# Side-chain swaps in a minibinder against Maritimacin

Target, Maritimacin from Synergistota: MDILRRSVSPLASEAWDELDSQAKKVLLLNLSARRFMDVEGPKGWSYSSHPTGRLDTGVSAAGGAVKFGINRVLPLVETRVGFELDIWELDNISRGAKDPDLAPLDEAAKEIALFEERAVYGGLAEAGIVGLSSASRCSVAVASEDPRGVVNALSEAVFKLRDCAVEGPYALVASPALWKVIYGGAPGYPTSKHIANLADRVVLSTQADSYVVSLRGGDFEIIVGQDFSLGFEERAGDRVRLFLTESFTFRAINPEAAVRLVL

Starting binder: DEEREAIDAAIDALEEMVEEHEENEELDDDELEELERLLGDLVAAADDGDEEAAMKFITEVYMRLDAAEFDPGVSLDDN

Backbone model:
Amino acid sequence: MDILRRSVSPLASEAWDELDSQAKKVLLLNLSARRFMDVEGPKGWSYSSHPTGRLDTGVSAAGGAVKFGINRVLPLVETRVGFELDIWELDNISRGAKDPDLAPLDEAAKEIALFEERAVYGGLAEAGIVGLSSASRCSVAVASEDPRGVVNALSEAVFKLRDCAVEGPYALVASPALWKVIYGGAPGYPTSKHIANLADRVVLSTQADSYVVSLRGGDFEIIVGQDFSLGFEERAGDRVRLFLTESFTFRAINPEAAVRLVL
Amino acid sequence: DEEREAIDAAIDALEEMVEEHEENEELDDDELEELERLLGDLVAAADDGDEEAAMKFITEVYMRLDAAEFDPGVSLDDN
């Protein structure tokens, strides 16, 4: 099924290649959850729900001759964000321009990436997505807002994870506030080396609280139907209307595998 | 002074990260050129004492390096 409609667009293949490359760069700069969570798919555009493998049998009527259960599924949310480009500027790509003005694409790519990030970290109740912030059960206070306080909280969080039999390797998911403490910190304190002793990766996110998570797999998953894709909507005169799209959902299979760091 | 020393340490760490990514061939020429431009802007902001701008550039360099290491399942294929 061709919901992208690129084959009927007025764009040359060189223009599509440039748009795809630029969108990918912007998406990668604004996505963080995929660096530590499992990503299942893409399963295709028509994949509208994800089975959990659980059957709810407690709904059967008492004394009925026919027993039944209801499969538990996760609906996928389908997203679109539109933007416009000038056909003259798209033609400049075919002329060999190395500096095409793709700012509207950049803005759209950032918006759709941050939509996924907000849903995964903060939830999307309309879609039945419980975000990591609501699913996580444990927290550690950052007792002092300096690099030593961050390292001590990280150490305590790793201990809490191990105490719940959540093995490493671990990652530190840093909010902007935590990031500022790490990099604005105490002279002479080797913050990066202490963090590397405890966490195998640091993941910066503009949309997350801070967490310590396991990289072991199996704890968190993003389910992707149609992964991020560019499509053509219409042309009106010199304006070409395009869109970015994806479909996804999220669940925390083991919410004990995330420990929130509280500033 | 304390903040400048922390910024200088961050510059050193980021320069080491760029060198490591380059040695591992994780950066193409365009990405390397942009990172070098941002590092230059970071040094200039630090020299001007503009701590807010310096922190923005530190963050942007790190985000680009983090993205370069990341190989997500992001697909831009059409049908």

All structures and binding effects here are computed, not measured, and may be mistaken.

## E5A and D77S

Together, E5A and D77S are predicted to be neutral. The starting design cannot be placed reliably on the target, and in this variant neither Ala5 in helix 1 nor Ser77 in the tail makes a lasting contact. The start remains the template.

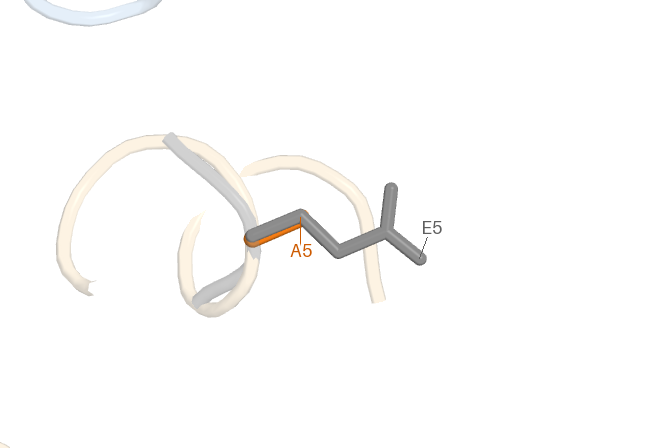
E5A, with the old binder laid onto the new pose, the old side chain gray and the new orange; target residues, blue elsewhere, are too distant to draw. Each close-up shows one of several predicted models, with close polar atoms joined by dashes; a bond that most other predictions lack is treated as absent in the text.

## D66Q

The calculation favors D66Q, which becomes the template. The binder now has a defined position, with Gln66 in helix 3 resting against target Arg35, hydrogen-bonding to it through the binder's backbone, and also bonding to the backbone of target Leu204. Glutamine is longer than aspartate, uncharged and a hydrogen-bond donor, which plausibly suits this spot.

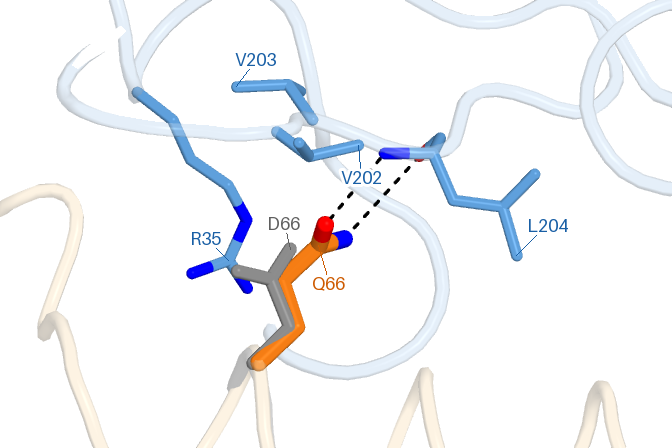
D66Q beside target Arg35, Val202, Val203 and Leu204.

## A6L and T59S

With A6L and T59S, the design is less likely to bind, by the model, and is set aside. In the template, binder Ala6 grazes target Tyr183, Gly184 and Gly185, while binder Thr59 hydrogen-bonds to target Trp179. The variant has no dependable placement. Leucine may crowd the surface or serine may loosen helix 3, but the effects cannot be separated.

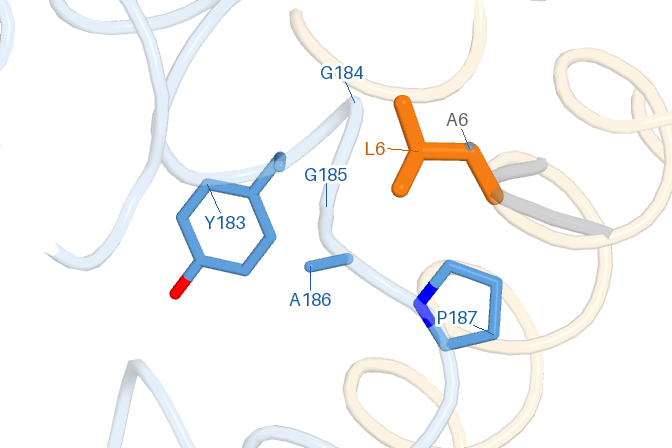
A6L laid onto the earlier pose, near target residues Tyr183 through Pro187.

## M17F and Y62W

The pair M17F and Y62W is predicted to be deleterious, so the template stays. Binder Phe17 reaches target Tyr183, where methionine made no stable contact. Binder Trp62 keeps tyrosine's packing against target Trp179 and Leu204 and adds Tyr183 and Val202, but loses the hydrogen bond to the Val202 backbone. The added contacts bring no net benefit, perhaps because the larger rings fit poorly.

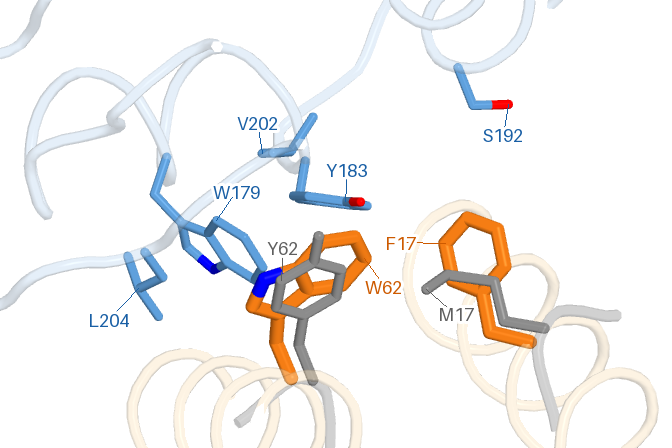
Y62W and M17F with target Trp179, Tyr183, Ser192, Val202 and Leu204.

## M63L and D77N

M63L with D77N is predicted to be beneficial, and both swaps carry forward. Binder Leu63 retains methionine's contact with target Leu204 but gives up Leu29. In the tail, where Asp77 was unengaged, Asn77 hydrogen-bonds to target Asp20 and the backbones of Phe228 and Leu230. Binder Ser75 and Asp78 also settle against target Pro42. Removing a negative charge near target Asp20 may let the tail approach, though neither swap is tested alone.

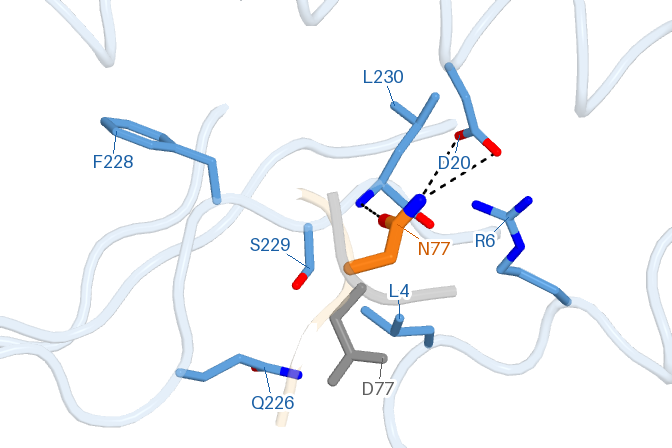
D77N among target residues including Asp20, Phe228 and Leu230.

## Y62F and R64H

The calculation is indifferent to Y62F plus R64H, and the template is unchanged. Lacking the hydroxyl, binder Phe62 trades the hydrogen bond to target Val202 for packing against it. Binder His64 lies against target Leu29, as arginine did. A salt bridge appears between binder Glu69 and target Arg35 without evident gain.

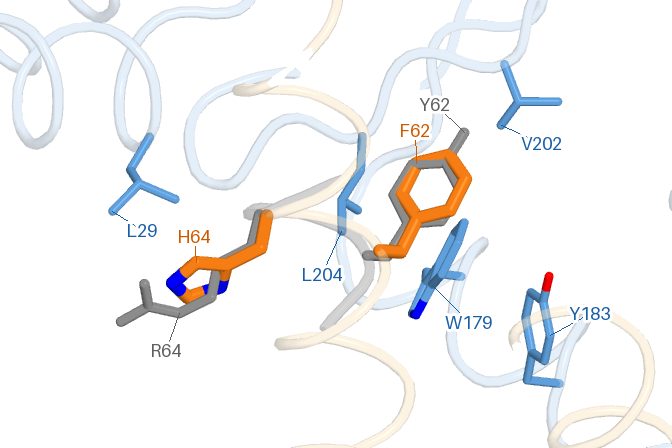
Y62F and R64H with target Leu29, Trp179, Val202 and Leu204.

## Y62F

Alone, Y62F is also predicted to be neutral and is not adopted. The ring still sits against target Trp179 and Leu204, and again packing replaces the bond to Val202. Elsewhere, the same salt bridge forms, while binder Asp78 loses a backbone bond to target Asp227. The tyrosine hydroxyl appears dispensable on this largely nonpolar patch.

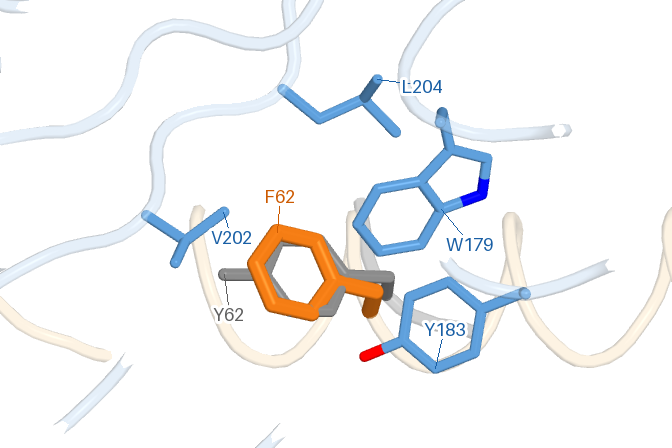
Y62F facing target Trp179, Tyr183, Val202 and Leu204.

## M55F

M55F leaves the design about as likely to bind, by the model. In helix 3, Met55 leans on target Lys180, and Phe55 extends that contact to Trp179. The extra aromatic packing seems insufficient by itself, and the template keeps methionine.

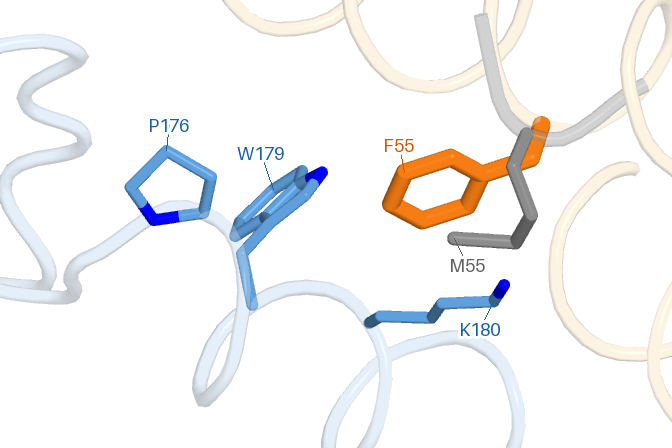
M55F next to target Pro176, Trp179 and Lys180.

## M55F, Y62F and D71V

Combining M55F, Y62F and D71V is favored by the calculation, and all three enter the template. Binder Phe55 now spreads across target Trp179, Lys180, Tyr183 and Gly184, while Phe62 packs as in the earlier variants. Just beyond helix 3, Val71 replaces an unengaged aspartate and nestles against target Leu28, Arg34 and Arg35. Its neighbors rearrange: binder Pro72 leaves target Leu28 for Arg34 and Val39, and binder Val74 meets target Leu27.

Since each phenylalanine swap is neutral alone, a hydrophobic anchor at 71 is a tempting explanation. Cooperation among the swaps remains possible.

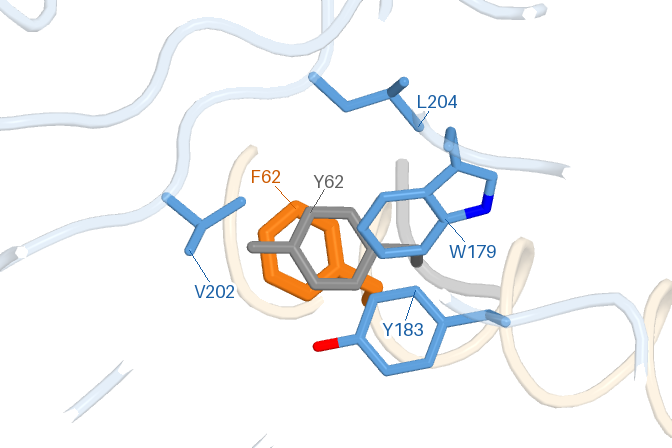
Y62F in the triple variant, with target Trp179, Tyr183, Val202 and Leu204.

## Q66F and G73L

Q66F with G73L is strongly disfavored by the calculation, and neither is kept. Binder Phe66 holds on to target Arg35 and reaches Trp179 and Val202, but cannot make glutamine's hydrogen bond to the Leu204 backbone. Binder Phe62 also loses its contact with that leucine. Binder Leu73 engages target Arg34, which glycine only brushed, while binder Val71 parts from it. The missing polar bond and the displacement of neighbors by bulkier side chains may both contribute.

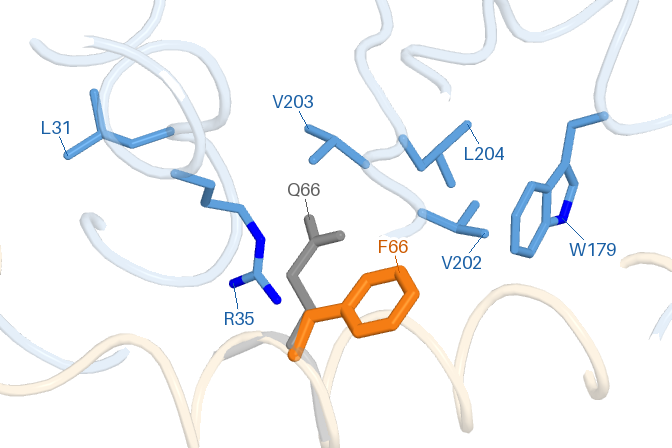
Q66F amid target residues including Arg35, Trp179, Val202 and Leu204.

## F62W and R64Y

A variant carrying F62W and R64Y is far less likely to bind, by the model, and is dropped. Binder Trp62 touches the same target residues as phenylalanine, and Tyr64, like arginine, only skims target Leu29. Binder Ser75 loses a hydrogen bond to target Asp227, but the contacts hardly explain so large a penalty. Both variants containing Trp62 fare poorly, hinting at a size limit, although neither isolates it.

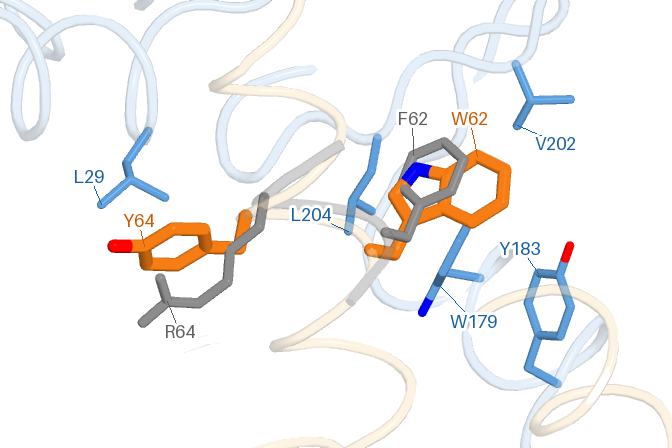
F62W and R64Y with target Leu29, Trp179, Val202 and Leu204.

## A67D and D78N

A67D and D78N together are predicted to be severely deleterious, leaving the template in place. Binder Ala67 sits against target Leu28 and Leu29, whereas Asp78 makes only glancing contact with target Asp20. After the swaps, the binder's position becomes uncertain. The likelier cause is a carboxylate forced against leucines, where it would shed water without gaining a polar partner.

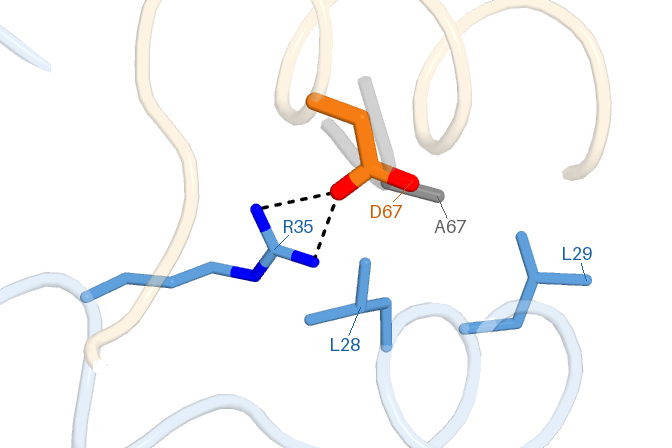
A67D near target Leu28, Leu29 and Arg35.

## E3Q

E3Q is neither favored nor disfavored by the calculation. Near the start of helix 1, Glu3 rests on target Pro187, while Gln3 only grazes Gly185 and Pro187. Charge seems to matter little at this edge, and Glu3 stays.

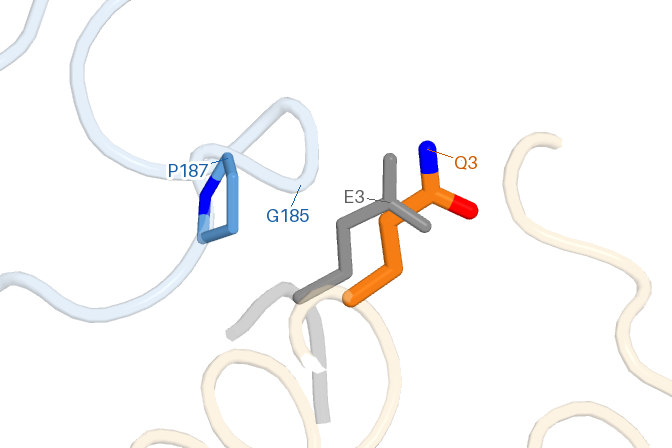
E3Q beside target Gly185 and Pro187.

## A13E, E25G, R64H and F70G

The swaps A13E, E25G, R64H and F70G make binding more likely, by the model, and all join the template. Binder Glu13 is long and polar enough to hydrogen-bond to target Ser192, which alanine scarcely reached. Binder His64 sits more firmly on target Leu29 than arginine did. Phe70 had no lasting contact, but the Gly70 backbone bonds to target Arg35, perhaps because glycine lets the chain turn more freely. Binder position 25 stays unengaged. No single swap can take the credit.

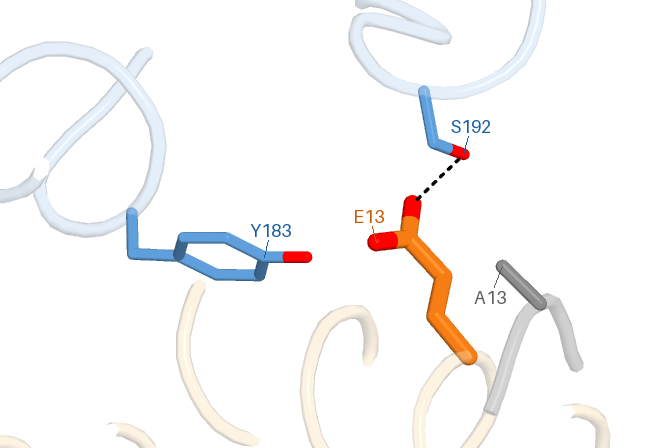
A13E with target Tyr183 and Ser192.

## D1S and V61T

The predicted effect of D1S with V61T is neutral, so the template stands. Neither the binder's first residue nor position 61 in helix 3 contacts the target consistently, before or after.

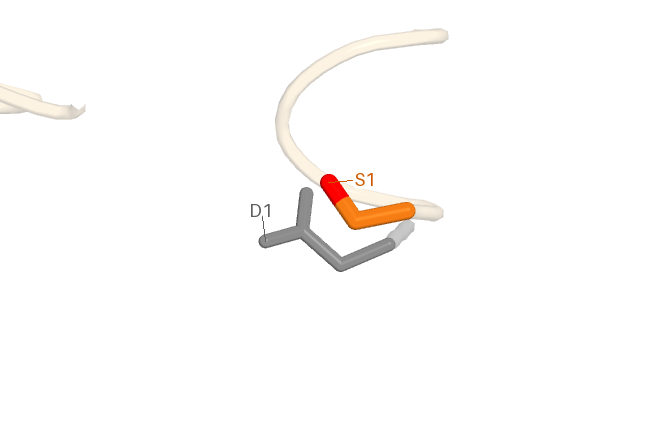
D1S, with the old binder laid onto the new pose and no target residue near enough to draw.

## E13R, F55N, Q66S and A67E

Taken together, E13R, F55N, Q66S and A67E are heavily disfavored by the calculation and are discarded. The variant no longer docks convincingly. Each swap alters a contact: binder Glu13 with target Ser192, Phe55 with the target's Trp179 patch, Gln66 with target Arg35 and Leu204, and Ala67 with target Leu28 and Leu29. Asparagine offers less nonpolar surface, serine has less reach, and glutamate again puts charge at 67, though the share of each is unknown.

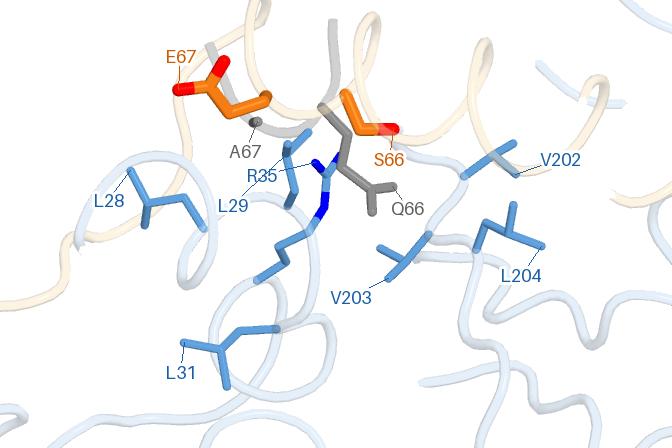
A67E and Q66S with target residues including Leu28, Leu29, Arg35 and Leu204.

## The final template

The best design overall carries A13E, E25G, M55F, Y62F, M63L, R64H, D66Q, F70G, D71V and D77N. By the model, it is far more likely to bind than the start, and its interface is predicted with confidence.

Final binder: DEEREAIDAAIDELEEMVEEHEENGELDDDELEELERLLGDLVAAADDGDEEAAFKFITEVFLHLQAAEGVPGVSLNDN

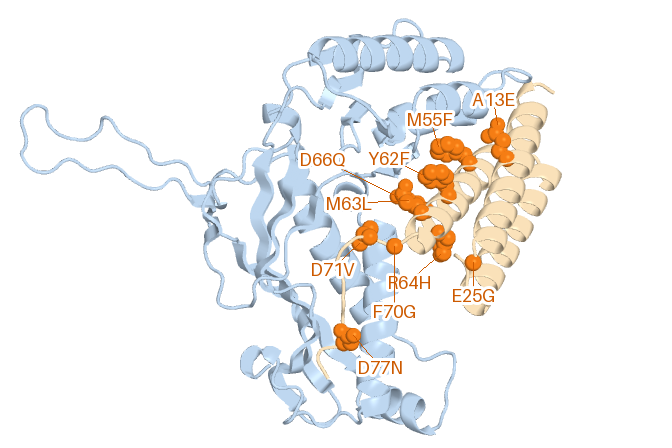
The final complex, with the target pale blue, the binder pale orange and side chains that differ from the start as orange spheres.

## What the predictions favor against Maritimacin

Helix 3 carries much of the modelled interface. The predictions favor phenylalanines at binder positions 55 and 62, alongside Ile58 and Leu63, covering the target surface formed by Trp179, Tyr183, Val202 and Leu204. Small, nonpolar Ala67 suits target Leu28 and Leu29. Binder Gln66, the only swap shown to help alone, links target Arg35 and the Leu204 backbone. Binder Thr59 and Glu13 add hydrogen bonds to target Trp179 and Ser192, respectively.

Beyond the helix, the favored design has a flexible Gly70 followed by nonpolar Val71, Pro72, Val74 and Leu76, running over target Leu27, Leu28, Arg34 and Phe228. Binder Asn77 is retained, although its hydrogen bonds do not persist in the final interface.

The predictions argue against an acidic residue at binder position 67, tryptophan at 62 and replacing Gln66, and more tentatively against extra bulk at 6 or 73. Each of these cautions comes from variants with several swaps.